The surface that the binder covered on this antibiotic biosynthesis monooxygenase, from an unclassified Thalassotalea, ran along a helical stretch, across the loop that follows it and onto the neighboring strands. The binder was a 92-residue minibinder with three helices. All structures and effects described here were computed, and none was confirmed by experiment.

Target sequence: MTITRVNHLKAADGKQQQMFNFLTELKNYIANSPGCVECQLLRNQDNDCAFVVIELWQDVESHRASLANFPQEDMQAAMSLFGEPPSGAYYQTID

Starting binder sequence: DDDDDDDDDEEEVKKRKKELLKQIRIALGFANYLRHELKLPPSANPKKIKKLQSKLAEKARQLIELIYELKEADDDDLDEVEKKLEDFLKKR

The two are predicted to dock like this:
Amino acid sequence: MTITRVNHLKAADGKQQQMFNFLTELKNYIANSPGCVECQLLRNQDNDCAFVVIELWQDVESHRASLANFPQEDMQAAMSLFGEPPSGAYYQTID
Amino acid sequence: DDDDDDDDDEEEVKKRKKELLKQIRIALGFANYLRHELKLPPSANPKKIKKLQSKLAEKARQLIELIYELKEADDDDLDEVEKKLEDFLKKR
């Protein structure tokens, strides 16, 4: 009954280490959020500015609550690290 | 000749405007991404969501205004636009 969220994030050139640090903190925040079942942070092997976060949630509402609860000052500071706006979508497992 | 130097300066201004516009558009896209993702039906915390939506809408308005300023900027104005963007990104 779970839902998967897949997020794509790309660091600005020269910001890949700062993005890595931010996403590591974000992963810990997500993993400890109510309704999060699993959170995996991936780095593109051929482009160290490109990241994917794969999140397994009990429901869509839990994911959206985690986004709404994320500290606004940390979100604002993160904007400067991005080389493009983030994107993402919800996926259902197909068996 | 002065015209040769003007060509180099004009190219530098175009490059600087392109970079500033890119940064402003990324910040605007980020704000609009959050506005889209936070569109929830009335549920667990509607007052907090409404407050966040208001803040994100104001941030988007500021970035759109900065785009208009950049479009009309000359060489002397680019430092001011860059300072406004830096101040926007540092606000807590």
């Amino acid at each position: 009954m779970t839902i998967t969220r897949v997020n794509h994030l790309k660091a600005a050139d020269g910001k890949q280490q700062q993005m890595f640090n931010f996403l590591t903190e974000l992963k810990n925040y997500i993993a400890n959020s109510p309704g999060c079942v699993e959170c995996q942070l991936l780095r593109n092997q051929d482009n160290d500015c490109a990241f994917v976060v794969i999140e397994l949630w009990q429901d869509v509402e839990s994911h959206r609550a985690s986004l709404a609860n994320f500290p606004q000052e940390d979100m604002q500071a993160a904007m400067s690290l991005f080389g493009e706006p983030p994107s993402g979508a919800y996926y259902q497992t197909i068996d | 000749d002065d015209d040769d130097d003007d060509d180099d300066d004009e190219e530098e201004v175009k490059k600087r405007k392109k970079e500033l516009l890119k940064q402003i558009r990324i910040a605007l896209g980020f704000a609009n991404y959050l506005r889209h993702e936070l569109k929830l039906p009335p549920s667990a915390n509607p007052k907090k969501i409404k407050k966040l939506q208001s803040k994100l809408a104001e941030k988007a308005r500021q970035l759109i205004e900065l785009i208009y300023e950049l479009k009309e900027a000359d060489d002397d104005d680019l430092d001011e636009v860059e300072k406004k963007l830096e101040d926007f990104l540092k606000k807590r």

Each mutant was compared with the parent sequence, meaning the best design up to that point. All mutations were made in the binder.

The first mutant combined A31E and Y33V in helix 1. A31 had only grazed target M79, whereas Y33 hydrogen-bonded to target R5 and lay against P86 and S87. The modelled interface deteriorated. E31 reached M79, but V33 kept just a faint contact with P86. Valine was probably too short to replace the ring, although a charge beside methionine may also have cost something.

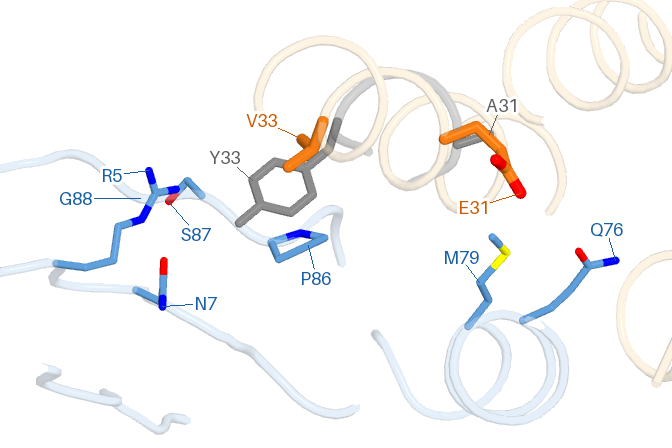
Y33V and A31E near target R5, M79, P86 and S87, with old side chains in gray, new ones in orange and target residues in blue. In every panel, a dashed line is a polar contact in that particular model; the description keeps to bonds found in a majority of the models.

F30I came with R92K. In helix 1, F30 sat against a hydrophobic patch formed by target M75, M79, F82 and P86, while the C-terminal R92 brushed target E73. The pair was predicted to be neutral. I30 held only M79 and F82, and K92 had no lasting partner. Binder L34 lost target M75 and binder S43 lost its hydrogen bond to target E61, but binder L89 settled against M79, perhaps compensating.

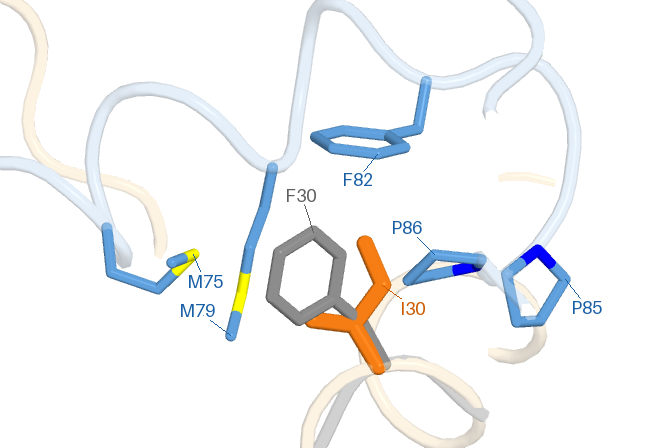
F30I with target M75, M79, F82, P85 and P86.

F30A and L34F altered that same phenylalanine and the leucine one turn along, which touched target L67 and M75. Predicted affinity decreased sharply, and the binder could no longer be placed with confidence. Alanine may have left the patch uncovered, or the new ring may have crowded its neighbors; the two effects could not be separated.

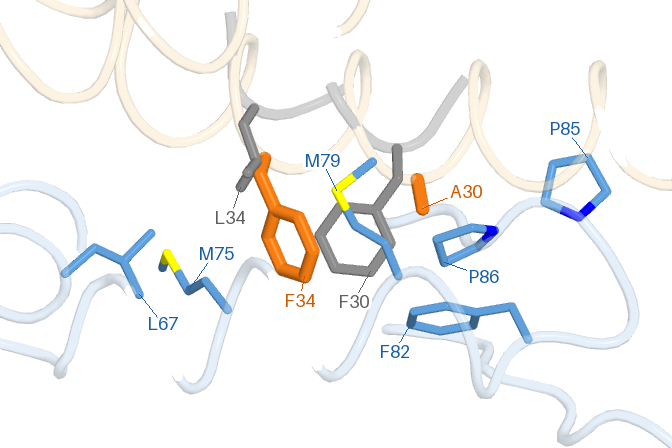
F30A and L34F with target L67, M75, M79, F82 and P86.

I26Y replaced a helix 1 isoleucine that rested on the target loop at F82, G83 and E84. It was computed to be strongly unfavorable, leaving no reliable binding mode. A residue lying this close to the loop probably had little room for a long, rigid ring.

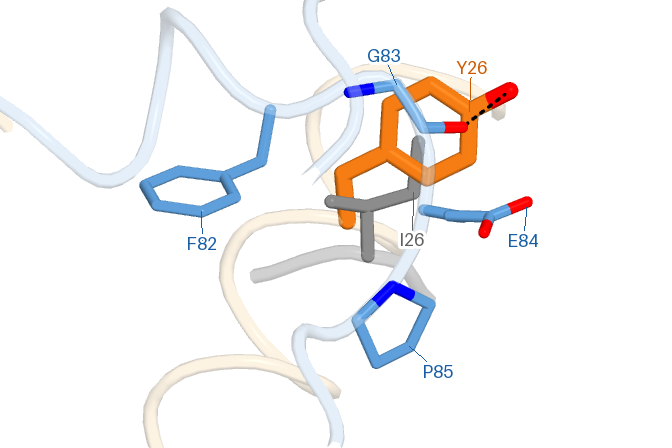
I26Y beside target F82, G83, E84 and P85.

F30M put a flexible side chain in place of the ring that spanned target M75, M79, F82 and P86. The mutation was predicted to be deleterious. M30 retained only M79 and F82, and binder L34 and S43 again lost target M75 and E61. Isoleucine had suffered the same losses with no net penalty, so these alone did not explain the result. Methionine may have been harder to hold in place, though the isoleucine mutant also carried R92K and gained a contact through L89.

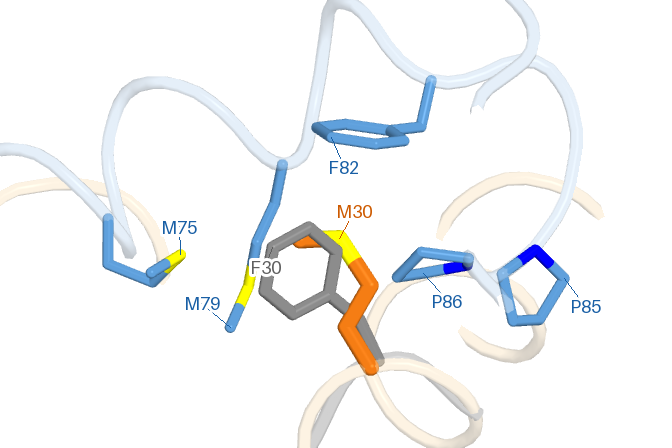
F30M with target M75, M79, F82, P85 and P86.

The next mutant paired I26F, at the contact with target F82 to E84, with L52F in helix 2, where the leucine lay against target A68 and Q72. The modelled interface deteriorated severely, and no dependable arrangement of the complex emerged. This fitted a shortage of space at position 26, but L52F could have contributed too.

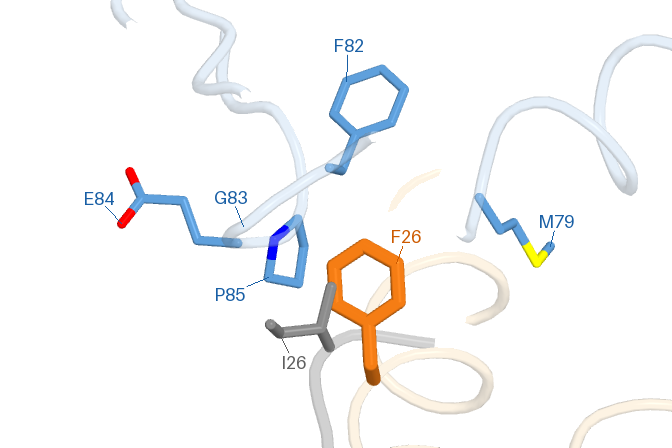
I26F with target M79 and the loop from F82 to P85.

F30L and L38F exchanged residue types at two sites in helix 1, F30 on the patch around target M79 and L38 against target L67 and A68. Together they were computed to be highly unfavorable, and the binder's position became uncertain. Since isoleucine had been tolerated at 30, crowding by F38 was a plausible cause, though leucine has a different shape and could not be cleared.

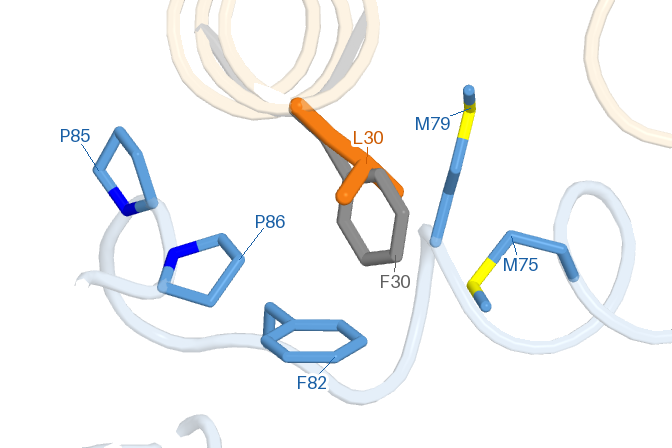
F30L with target M75, M79, F82, P85 and P86.

I26W brought the largest side chain to the isoleucine's seat on target F82, G83 and E84. There was a large decrease in predicted affinity, with no trustworthy model of the complex. Tyrosine, phenylalanine and tryptophan had now all appeared here in mutants that fared much worse, which suggested a site shaped for a compact aliphatic residue.

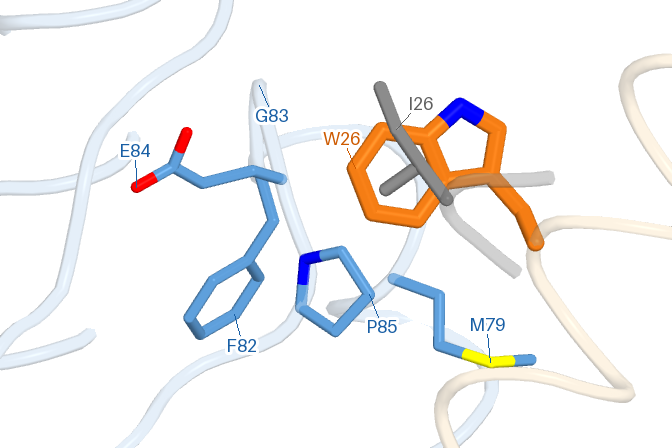
I26W with target M79 and the loop from F82 to P85.

R25Y and G29Y introduced tyrosines on successive turns of helix 1. R25 had no persistent target contact, and G29 just skimmed target P85. The combination was predicted to be strongly deleterious, and the binder found no well-defined position. The glycine may have let the helix approach the loop closely, making Y29 the likelier obstacle, but neither mutation was tested alone.

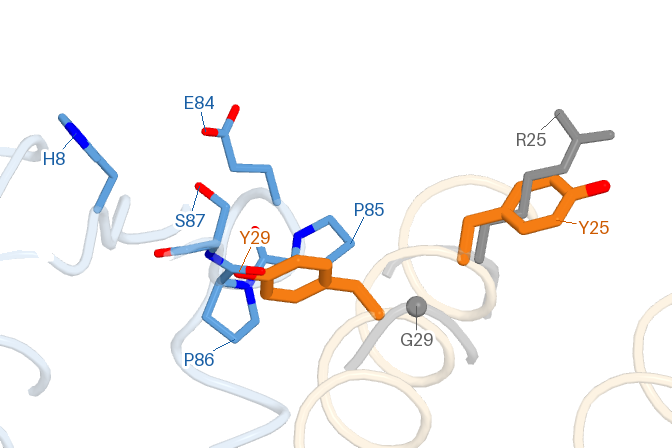
G29Y and R25Y, with the mutant laid onto the earlier design's pose, near target H8 and E84 to S87.

R92H changed the terminal arginine, with its marginal contact to target E73. Predicted affinity was essentially unchanged. H92 lay against target Q76 instead, and a contact made from a presumably mobile chain end seemed to count for little.

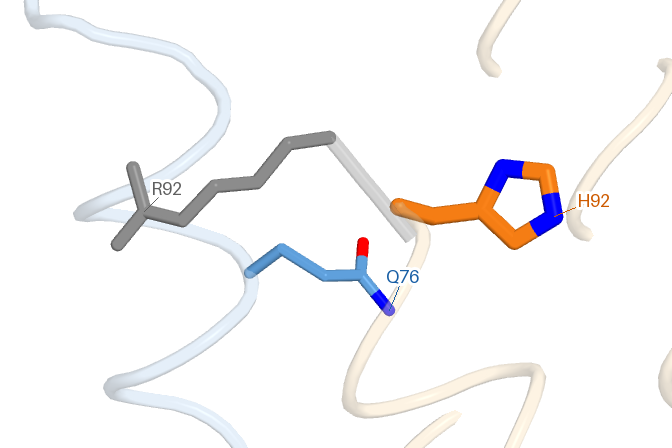
R92H beside target Q76, with the old binder laid onto the new pose.

In helix 2, K48L replaced a lysine that hydrogen-bonded to target N69. The effect was computed to be neutral. L48 leaned on target A68, and the bond from binder S43 to target E61 disappeared. A small nonpolar contact apparently served about as well as these peripheral hydrogen bonds.

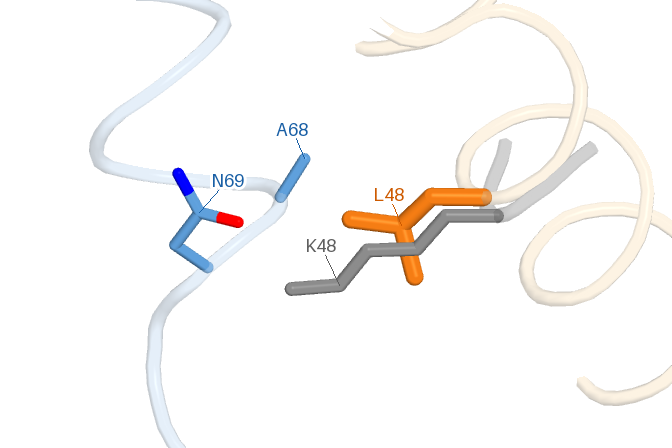
K48L with target A68 and N69.

L40Q placed a polar residue in the loop after helix 1, where the leucine rested against target R64. The modelled interface neither improved nor deteriorated. Q40 kept the R64 contact, while binder S43 again let go of target E61. Either side chain could presumably lie along the arginine, so hydrophobicity did not appear necessary here.

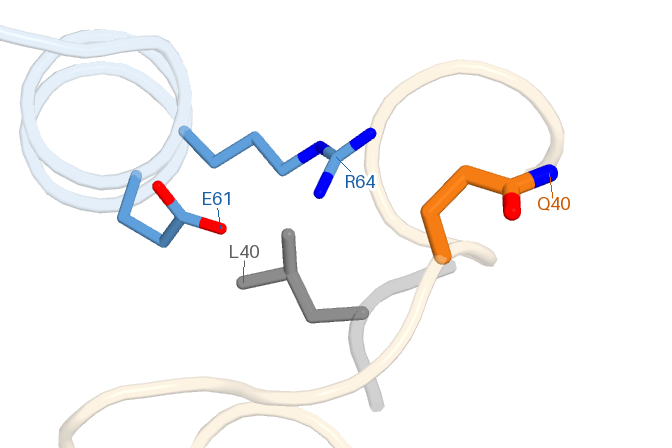
L40Q with target E61 and R64.

K48R kept the positive charge of the lysine bonded to target N69 but offered more hydrogen bond donors. It was predicted to be neutral. R48 bonded to both N69 and the backbone of target A68; binder L89 gained target M79, and binder S43 lost target E61. Extra bonds at this edge probably did little better than the water they displaced.

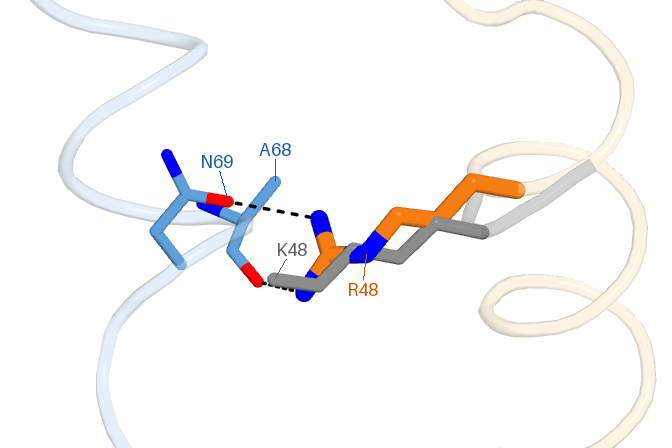
K48R with target A68 and N69.

K55N in helix 2 was combined with L89Y in helix 3. K55 had made glancing contact with target Q72, and L89 had hovered near target Q76, A77, M79 and S80. The modelled interface improved, and this mutant became the parent sequence. N55 had no stable partner, but Y89 pressed against M79 and S80, and binder F88 now reached M79 as well. Fuller burial of the methionine was a likely explanation, although removing the lysine may also have helped.

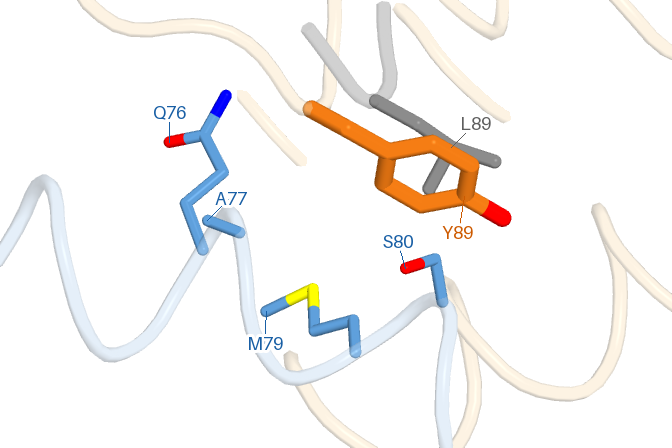
L89Y with target Q76, A77, M79 and S80.

Y89F removed the hydroxyl from the ring now lying on target M79 and S80. Predicted affinity stayed about level. F89 made the same contacts, implying that the ring did the work at this position, and the parent sequence kept its tyrosine.

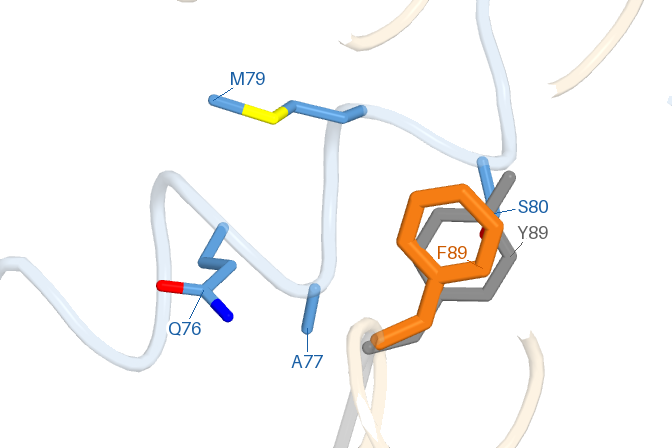
Y89F with target Q76, A77, M79 and S80.

F30K and Y89L changed the residue covering target M75, M79, F82 and P86, and restored leucine against M79 and S80. The mutant was computed to be very unfavorable and gave no credible docking geometry. Leucine at 89 had supported a defined complex in the starting design, so suspicion fell mainly on putting a charged lysine into the hydrophobic patch.

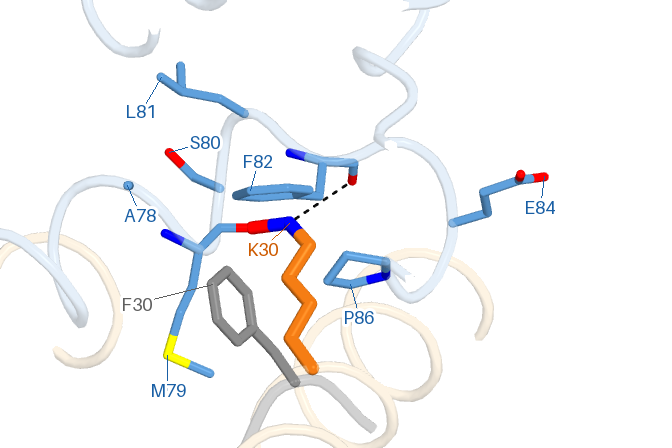
F30K with target M79, F82, P86 and neighboring residues.

Y33F took the hydroxyl from the tyrosine that bonded to target R5 and covered P86 and S87. The prediction was a neutral effect. F33 gave up the hydrogen bond but stayed on P86 and S87. Set beside the earlier valine mutant, this suggested that ring packing mattered more than the bond, perhaps because binder E37 already paired with R5.

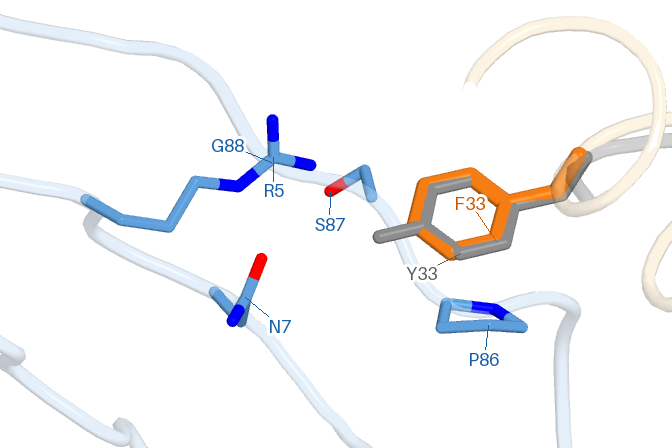
Y33F with target R5, N7, P86, S87 and G88.

K59Q changed a helix 2 lysine that both lay along target Q76 and hydrogen-bonded to it. This was predicted to be beneficial, and the mutation joined K55N and L89Y in the parent sequence. Q59 preserved both interactions, and binder N55, a turn away, now bonded to target Q72. A neutral amide can both donate and accept hydrogen bonds and is easier to bury than a charge, which may have suited these target glutamines.

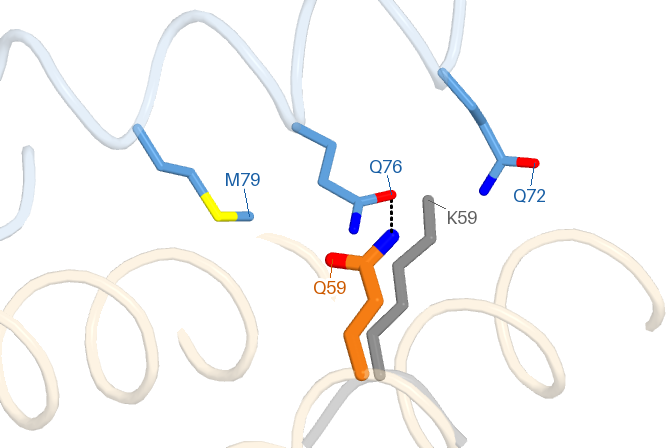
K59Q with target Q72, Q76 and M79.

L40P substituted a loop leucine that, in this parent sequence, only brushed target R64. Predicted affinity decreased. P40 touched R64 just as lightly, and binder K39 even gained a backbone hydrogen bond to it, so the contacts did not account for the loss. As glutamine had been tolerated, proline's restriction of the loop backbone was a reasonable suspect.

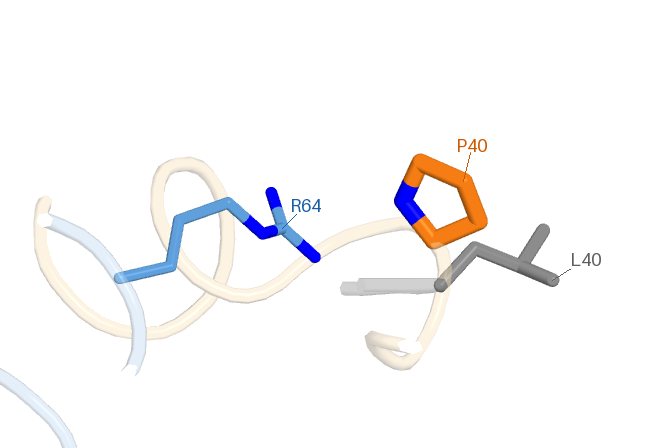
L40P beside target R64.

The best design overall therefore carried K55N, K59Q and L89Y. Its interface was modelled with confidence and was computed to be far more favorable than that of the starting design.

Final binder sequence: DDDDDDDDDEEEVKKRKKELLKQIRIALGFANYLRHELKLPPSANPKKIKKLQSNLAEQARQLIELIYELKEADDDDLDEVEKKLEDFYKKR

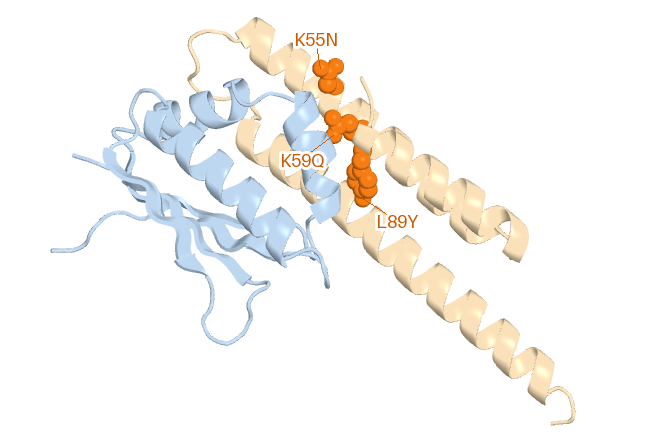
The final complex, with the target in pale blue, the binder in pale orange and the side chains that differ from the start as orange spheres.

Taken together, the predictions favored a binder that closely covered the target's hydrophobic patch at M75, M79, F82 and P86. Binder F30 spanned it, A27 and F88 closed around target M79, and an aromatic ring at binder position 89, tyrosine or phenylalanine, covered M79 and S80. On either side, the models preferred compact I26 against the target loop and a ring at 33 over target P86 and S87. Binder E37 formed a salt bridge with target R5, and L34, L38 and L52 lined the target helix around L67, A68 and Q72. Facing target Q72 and Q76, neutral amides were favored, clearly at binder position 59 and more tentatively at 55. Binder positions 40, 48 and 92 allowed more variety without offering a predicted gain.

The predictions argued against aromatic residues at binder position 26, methionine at 30 and proline at 40. With less certainty, because the mutations came in pairs, they also disfavored alanine, leucine or lysine at 30, valine at 33, and added bulk at 29, 34, 38 or 52.